# Reading a Binder One Mutation at a Time

The target is a universal stress protein from Chitinophagaceae, a member of a widespread family linked to survival under stress; the sequence here may be just one of its domains. The binder is a 63-residue miniprotein. All the structures and all the verdicts on binding below are computed, and nothing has been tested at the bench.

Target: MNKLIIATDLSEQRELLFNYALKLAEKMHAEVELMTIINKNIEYMPTDISMNFDDQWEARQYVANNILTQVKEQHPEVKSDVVVFIGDPKQDIINHAIESKATMIILGTHGRTGMSHTLIGSTAEYVVRHSPIPVLVVPMKNYVH

Starting binder: QSIEINDEIIKMLLELVKKAKSEGASEEEAVEAAIKYLMEQGPSLEQIYDIVRMVLKRIREEQ

Here is the predicted structure of the unmutated complex.
Amino acid sequence: MNKLIIATDLSEQRELLFNYALKLAEKMHAEVELMTIINKNIEYMPTDISMNFDDQWEARQYVANNILTQVKEQHPEVKSDVVVFIGDPKQDIINHAIESKATMIILGTHGRTGMSHTLIGSTAEYVVRHSPIPVLVVPMKNYVH
Amino acid sequence: QSIEINDEIIKMLLELVKKAKSEGASEEEAVEAAIKYLMEQGPSLEQIYDIVRMVLKRIREEQ
């Protein structure tokens, strides 16, 4: 049975990724994991004298779960699960895909960094280079022109 | 266009969360309801992160 990992950083352009990938999953009769990994390497965000629960990790987890759950509920035609955790996107996308026996990983390019099509975000580049599982990369730039 | 973050919005969300918890919801379920409301109101994702962080802080300070 085909299982697709749709990995996202939840940037504003993620709707393009979801629309494409979930249509593909439906046509393939595939199961889906809607996944985001909150990058643990930004724990040094300047939250001077902040309380423990004032950690933006937790707020980001709540919001990520909400966004992905809404996508799941909006697409009942596809069997899907939501996966959110704090980690290293480069390693943990690949590791989770292997552990869950996924047959494909679907990523966007990177978010709003520059406007060049030749620049793939560091996470997508790493996953493409190191994944033992087929990787589909969806262009995330808005081609209105 | 973004919604201005102010004490009135934070207080309203705190009341939403408190009401949900009094009806048996976990903190996670109650915060989830507040996020759903915010997503419908149109603030940016970064604003939602900030609002949720402030709501969590206040919920836990009130014990």

The binder folds as three helices joined by short loops. At the outset, the model cannot say with confidence how it sits on the target, so no contact of the starting design can be trusted. Each design below is compared with the current lead, and replaces it only if it is predicted to bind better.

## L45V

Problem: The first mutation is L to V at position 45, on helix 3 of the binder. L45 has no reliable contacts, because the lead has no settled placement. True or false: L45V would cost the binder some of its predicted binding to the target.

Solution: False; predicted binding is retained, and the starting design stays the lead. V45 is modelled against I67 of the target. Both side chains are greasy, so the contact is sensible, and V probably keeps most of the character of L here.

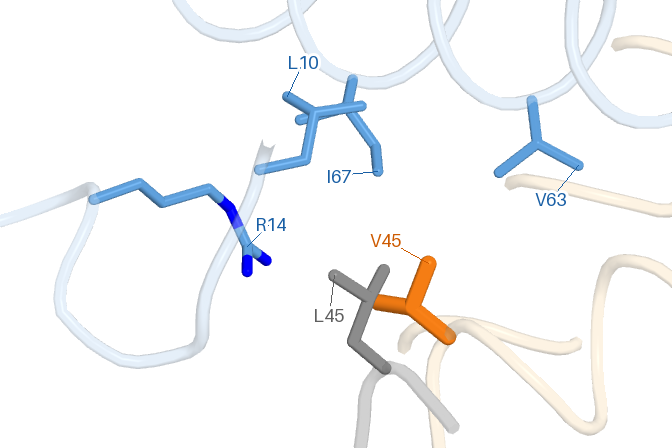
L45V, with the old side chain in gray, the new one in orange and target residues L10, R14, V63 and I67 in blue. These views use one predicted model apiece and draw its polar contacts as dashes; only those that persist from model to model count as bonds in the text.

## E27D, V31A, K36R, R58Q

Problem: This design carries four mutations: E to D at 27, V to A at 31 and K to R at 36, all on helix 2, plus R to Q at 58 on helix 3. None of the old residues has a dependable contact. Should I prioritize this design when choosing which binders to make?

Solution: No, deprioritize it; predicted binding falls. The new side chains have no trustworthy placement either, so contacts explain nothing. V31A trims a greasy side chain and R58Q removes a positive charge, and either might hurt, but the four changes cannot be separated here.

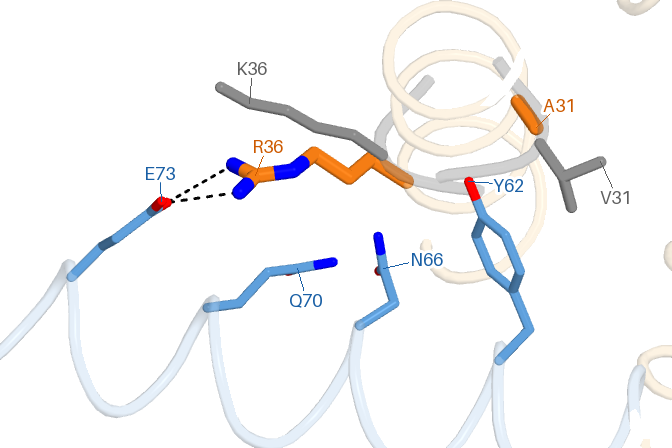
K36R and V31A, shown with target residues Y62, N66, Q70 and E73.

## L56F

Problem: On helix 3, L becomes F at position 56. The lead still gives no firm view of what L56 touches. Is predicted binding to the target diminished in the L56F variant?

Solution: Yes, diminished. F56 is not confidently placed, so the model shows no direct cause. F is bulkier and more rigid than L, and a poor fit is a reasonable guess.

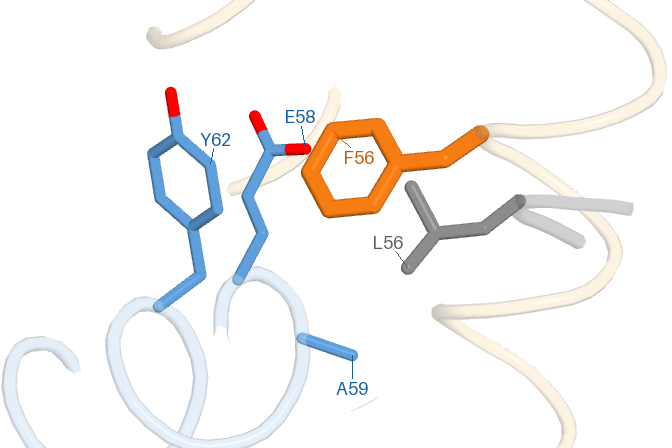
L56F, shown with target residues E58, A59 and Y62.

## E61S

Problem: Near the end of helix 3, E becomes S at position 61, swapping a negative charge for a small polar group. E61 has no reliable contact to lose. Would the E61S variant be predicted to bind the target weaker than the current lead, or stronger?

Solution: Probably neither; the two are predicted to be roughly equal, and the lead stays. S61 has no dependable contact of its own, which suggests that the charge at this position matters little.

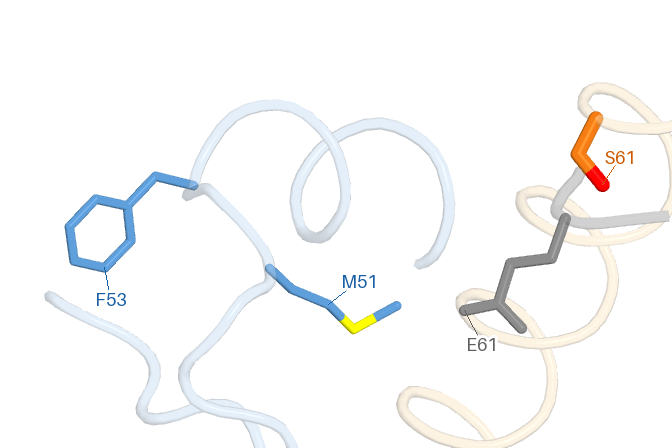
E61S, shown with target residues M51 and F53.

## E32K

Problem: At position 32 on helix 2, E becomes K, which reverses the charge. What E32 does in the lead is still unclear. For predicted binding to the target, is the E32K variant an upgrade or a downgrade?

Solution: Neither; it is a sideways move, and the lead stays. K32 is modelled in a salt bridge with E73 of the target. Opposite charges make that pairing reasonable, but it brings no predicted gain, perhaps because a single exposed charge pair adds little.

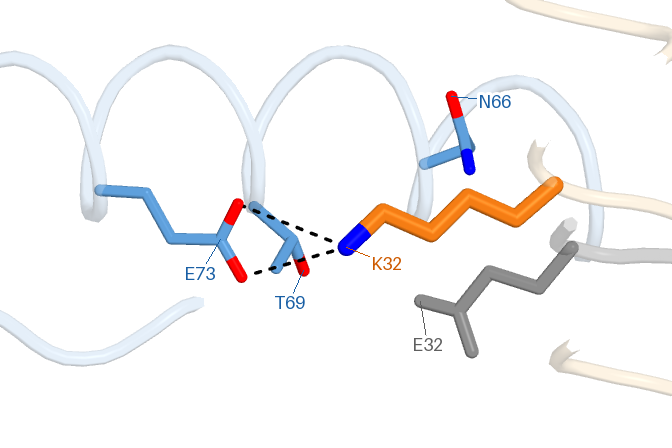
E32K, shown with target residues N66, T69 and E73.

## E27D

Problem: E27D returns, this time alone. D keeps the negative charge on helix 2 but on a shorter side chain, and E27 has no settled contact. True or false: E27D would cost the binder some of its predicted binding to the target.

Solution: False; predicted binding is retained, though not improved, so the lead is unchanged. D27 has no clear placement. With the charge preserved, a small effect is unsurprising, and E27D alone does not account for the loss in the earlier four-mutation design.

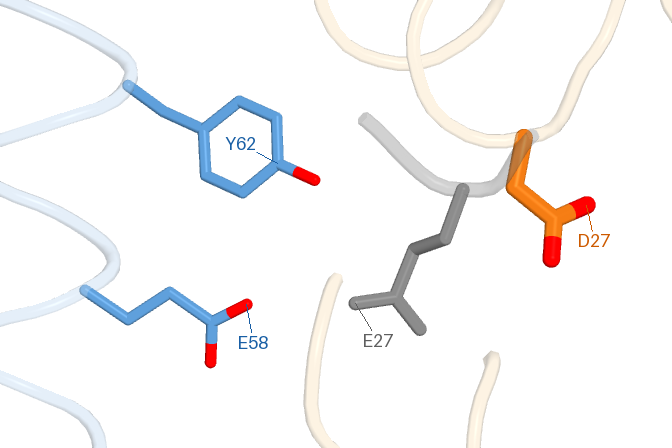
E27D, shown with target residues E58 and Y62.

## R60K

Problem: Late on helix 3, R becomes K at position 60, one positive residue for another. R60 of the binder has no reliable contact in the lead. Should I prioritize R60K when choosing which binders to make?

Solution: Yes, prioritize it; predicted binding rises by a large margin, and this design becomes the current lead. K60 is modelled in salt bridges with D55 and E58 of the target. A positive charge suits that acidic pair, but R is positive too, so charge alone does not explain why K does better.

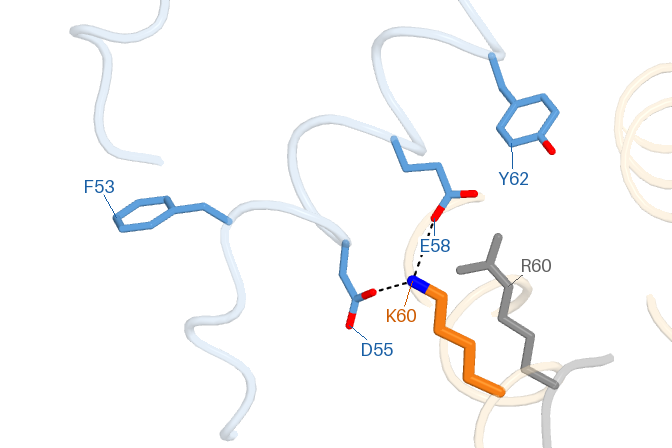
R60K, shown with target residues F53, D55, E58 and Y62.

## V52M

Problem: The lead, now carrying K60, has contacts that can be read. V52, on helix 3, rests against A59 and V63 of the target. Here it becomes M. Is predicted binding to the target diminished in the V52M variant?

Solution: Yes, diminished. M52 still meets V63 but loses A59, while R53 of the binder picks up a contact with D55. The longer, more flexible M probably fits less neatly beside small A59 than compact V does.

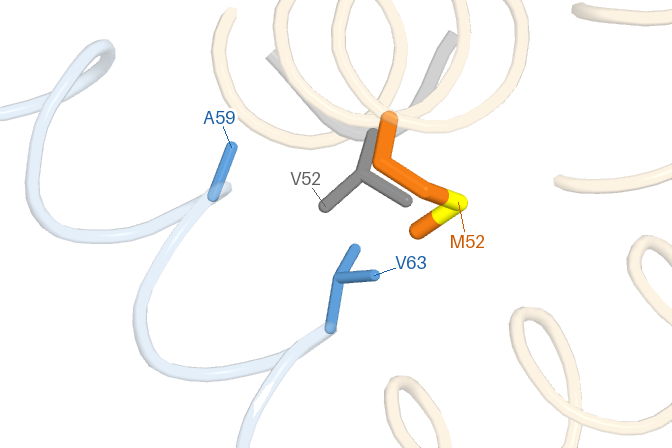
V52M, shown with target residues A59 and V63.

## E28R, E32D, Y49E, R53K

Problem: Four mutations arrive together. On helix 2, E28 touches Y62 and becomes R; E32 touches Y62, with its backbone hydrogen-bonded to N66, and becomes D. On helix 3, Y49 lies on R60 and V63 of the target and becomes E; R53 lies on Q56 and A59 and becomes K. Would this variant be predicted to bind the target weaker than the current lead, or stronger?

Solution: Weaker, most likely. R28 adds N65 to its contacts and E49 forms a salt bridge with the target's R60. However, D32 loses Y62, K53 trades A59 for D55, and the binder's E46 gives up its own salt bridge with R60. The new charge pair may simply replace an old one, but the blame cannot be divided among the four.

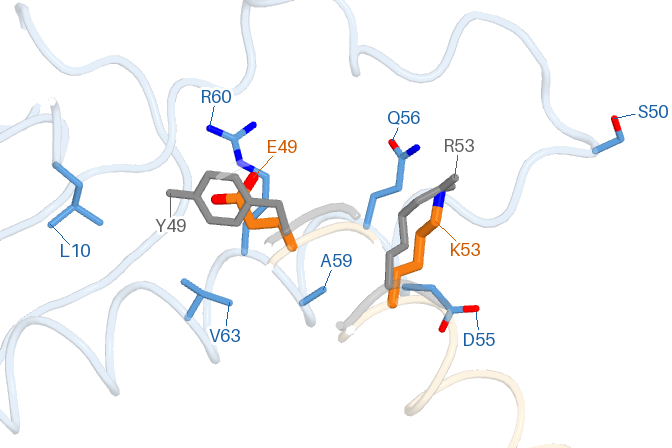
R53K and Y49E, shown with target residues L10, S50, D55, Q56, A59, R60 and V63.

## Y49E

Problem: Now Y to E at position 49 stands alone. In the lead, Y49 covers R60 and V63 of the target. For predicted binding to the target, is the Y49E variant an upgrade or a downgrade?

Solution: A downgrade, and a large one. E49 still touches both residues and gains a salt bridge with R112. Elsewhere, though, the binder's E46 loses its salt bridge with R60, E32 loses Y62 and R53 loses A59. An aromatic ring likely suits greasy V63 and the flank of R60 better than a charged acid does.

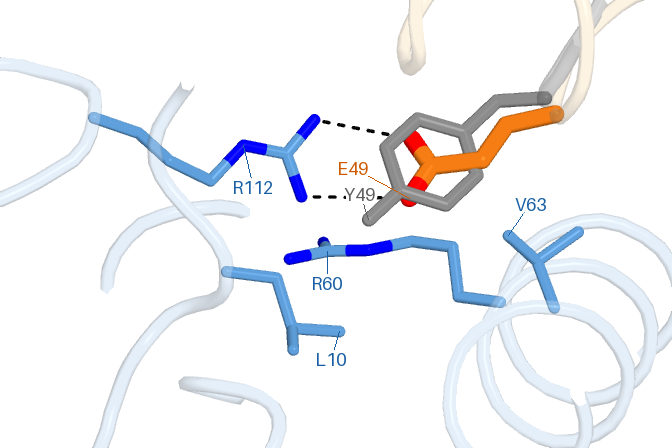
Y49E, shown with target residues L10, R60, V63 and R112.

## R53A

Problem: R53, on helix 3, lies against Q56 and A59 of the target. Here it becomes A, losing both its length and its charge. True or false: R53A would cost the binder some of its predicted binding to the target.

Solution: False; it gains predicted binding and becomes the current lead, now with A53 and K60. A53 makes only light contact with M51, D55, Q56 and A59. R53 had no salt bridge to give up, so a small side chain may simply be easier to accommodate here.

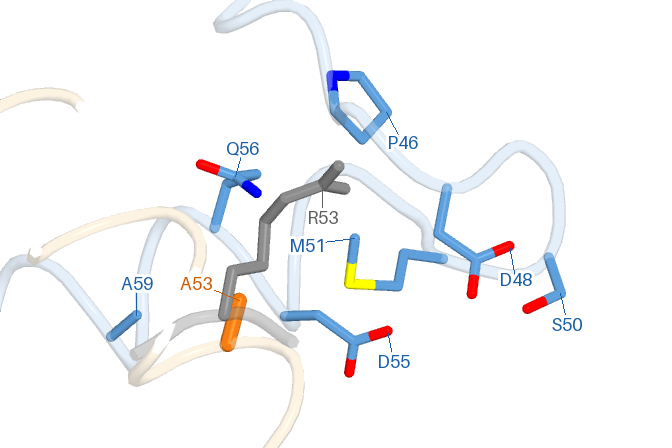
R53A, shown with target residues P46, D48, S50, M51, D55, Q56 and A59.

## S26N

Problem: S26 sits in the loop before helix 2 and has no lasting contact with the target. The mutation makes it N, another polar residue. Should I prioritize S26N when choosing which binders to make?

Solution: No particular reason; predicted binding is unchanged and the lead stays. N26 finds no lasting contact either, which fits a position away from the interface.

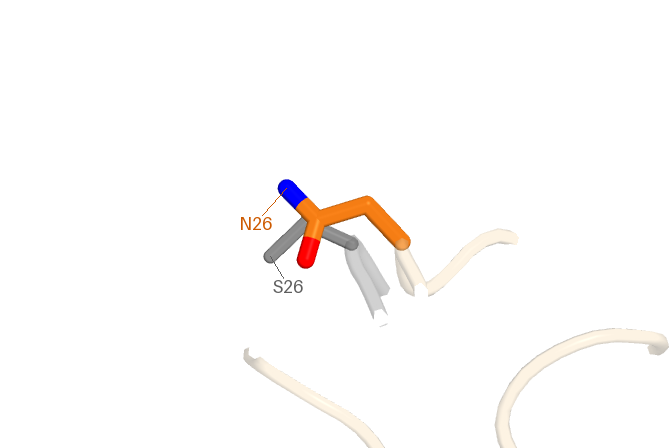
S26N, where no target residue is close enough to be drawn.

## M39Q, I48Q, D50Q, M54K

Problem: Another set of four. M39, on helix 2, touches N66 and I67 of the target and becomes Q. On helix 3, I48 touches V63 and becomes Q, D50 touches T47 and becomes Q, and M54 touches M51 and becomes K. Is predicted binding to the target diminished in this variant?

Solution: No; it is enhanced, and all four mutations carry forward in the new lead. Q39 hydrogen-bonds to Q70, Q48 stays on V63, Q50 only grazes T47, and K54 forms a salt bridge with D48. The backbone hydrogen bond from E32 to N66 disappears. Polar partners and a matched charge pair plausibly help, though this design alone cannot say which mutation matters most.

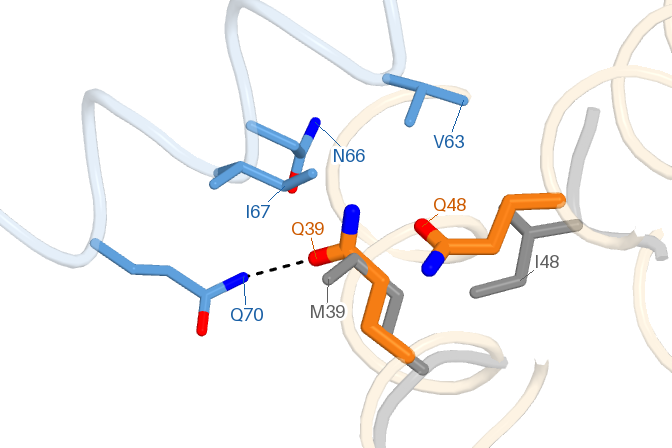
M39Q and I48Q, shown with target residues V63, N66, I67 and Q70.

## Q41K, L45V, Y49E, K60R

Problem: Four mutations again. Q41, on helix 2, has no lasting contact and becomes K. On helix 3, L45 touches L10 and becomes V, Y49 touches R60 and V63 and becomes E, and K60, in salt bridges with D55 and E58, goes back to R. Would this variant be predicted to bind the target weaker than the current lead, or stronger?

Solution: Weaker, most likely, and by a wide margin. Yet the contacts look healthy: V45 adds I67, E49 adds a salt bridge with R112, R60 of the binder keeps both of its salt bridges, Q39 gains a hydrogen bond to N66 and L56 reaches D55. K41 still touches nothing lasting. Y49E is a likely contributor, since it was also damaging alone, but the shares of the others remain unknown.

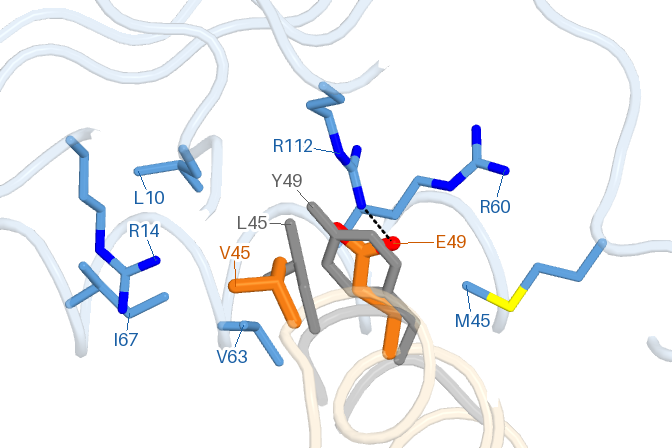
Y49E and L45V, shown with target residues L10, R14, M45, R60, V63, I67 and R112.

## E32L

Problem: E32, on helix 2, lies against Y62 of the target. Here it becomes L, trading charge for grease. For predicted binding to the target, is the E32L variant an upgrade or a downgrade?

Solution: A downgrade. L32 keeps Y62, and its backbone gains a hydrogen bond to N66, so the contacts do not explain the loss. One possibility is that a greasy side chain is poorly suited to a partly exposed spot.

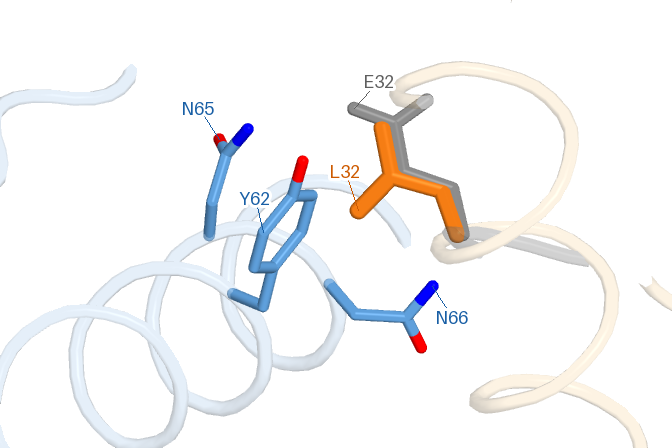
E32L, shown with target residues Y62, N65 and N66.

## Q39L

Problem: Q39, on helix 2, hydrogen-bonds to Q70 of the target. The mutation to L removes that ability. True or false: Q39L would cost the binder some of its predicted binding to the target.

Solution: True, and the predicted loss is large. L39 lies on N66 and I67 instead, the binder's I35 gains V63, and the backbone of E32 regains its hydrogen bond to N66. These extra contacts do not make up the difference, probably because L cannot replace the polar link to Q70.

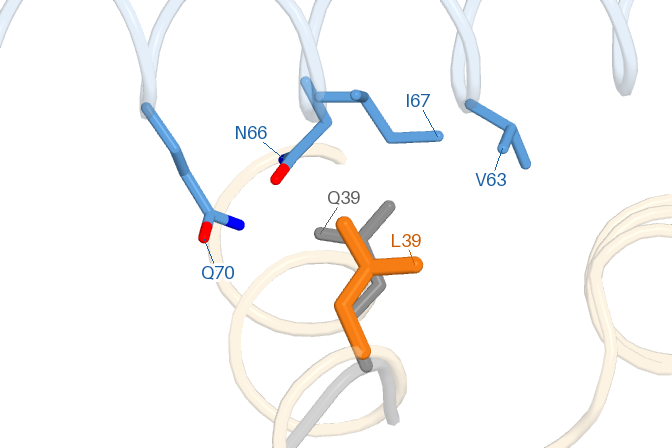
Q39L, shown with target residues V63, N66, I67 and Q70.

## The final design

The best design overall is the lead that stood before the last three variants. It differs from the start by M39Q, I48Q, D50Q, R53A, M54K and R60K. It is predicted to bind far better than the starting design, and its placement on the target is now modelled with confidence.

Final binder: QSIEINDEIIKMLLELVKKAKSEGASEEEAVEAAIKYLQEQGPSLEQQYQIVAKVLKRIKEEQ

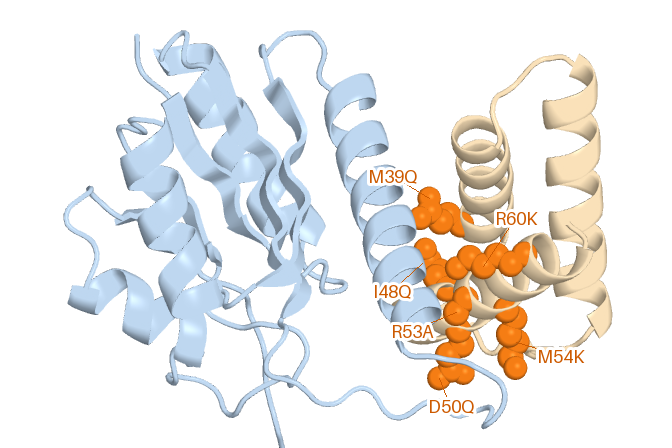
The whole final complex, with the target in pale blue, the binder in pale orange and the side chains that differ from the start as orange spheres.

## What this target wants from a binder

The predicted interface runs along helices 2 and 3 of the binder, facing the target's 55 to 70 stretch and nearby loops.

On helix 3, the predictions favor keeping Y at 49, over R60 and V63. E there does badly alone and appears in two other losing designs, despite forming new salt bridges. They also favor compact V at 52, beside A59 and V63, and L rather than F at 56, near E58, A59 and Y62. Position 45 wants a greasy residue facing L10; V in place of L made little difference when tested alone.

The target's acidic patch calls for positive charge in the right places. K60 pairs with D55 and E58, and K is predicted to beat R in the one direct comparison, for reasons the contacts leave open. K54 pairs with D48, but it arrived with three other mutations, so its own value is unproven. Between them, position 53 favors small A over R.

On helix 2, position 39 favors polar Q, which reaches Q70; L is much worse there. Position 32, near Y62, is better left as E than made L, while K was merely neutral in the early, poorly placed design.

What to avoid, then, is a charged acid in place of Y49, extra bulk at 52 or 56, and grease at 32 or 39. More contacts do not guarantee better predicted binding: several losing variants gained them.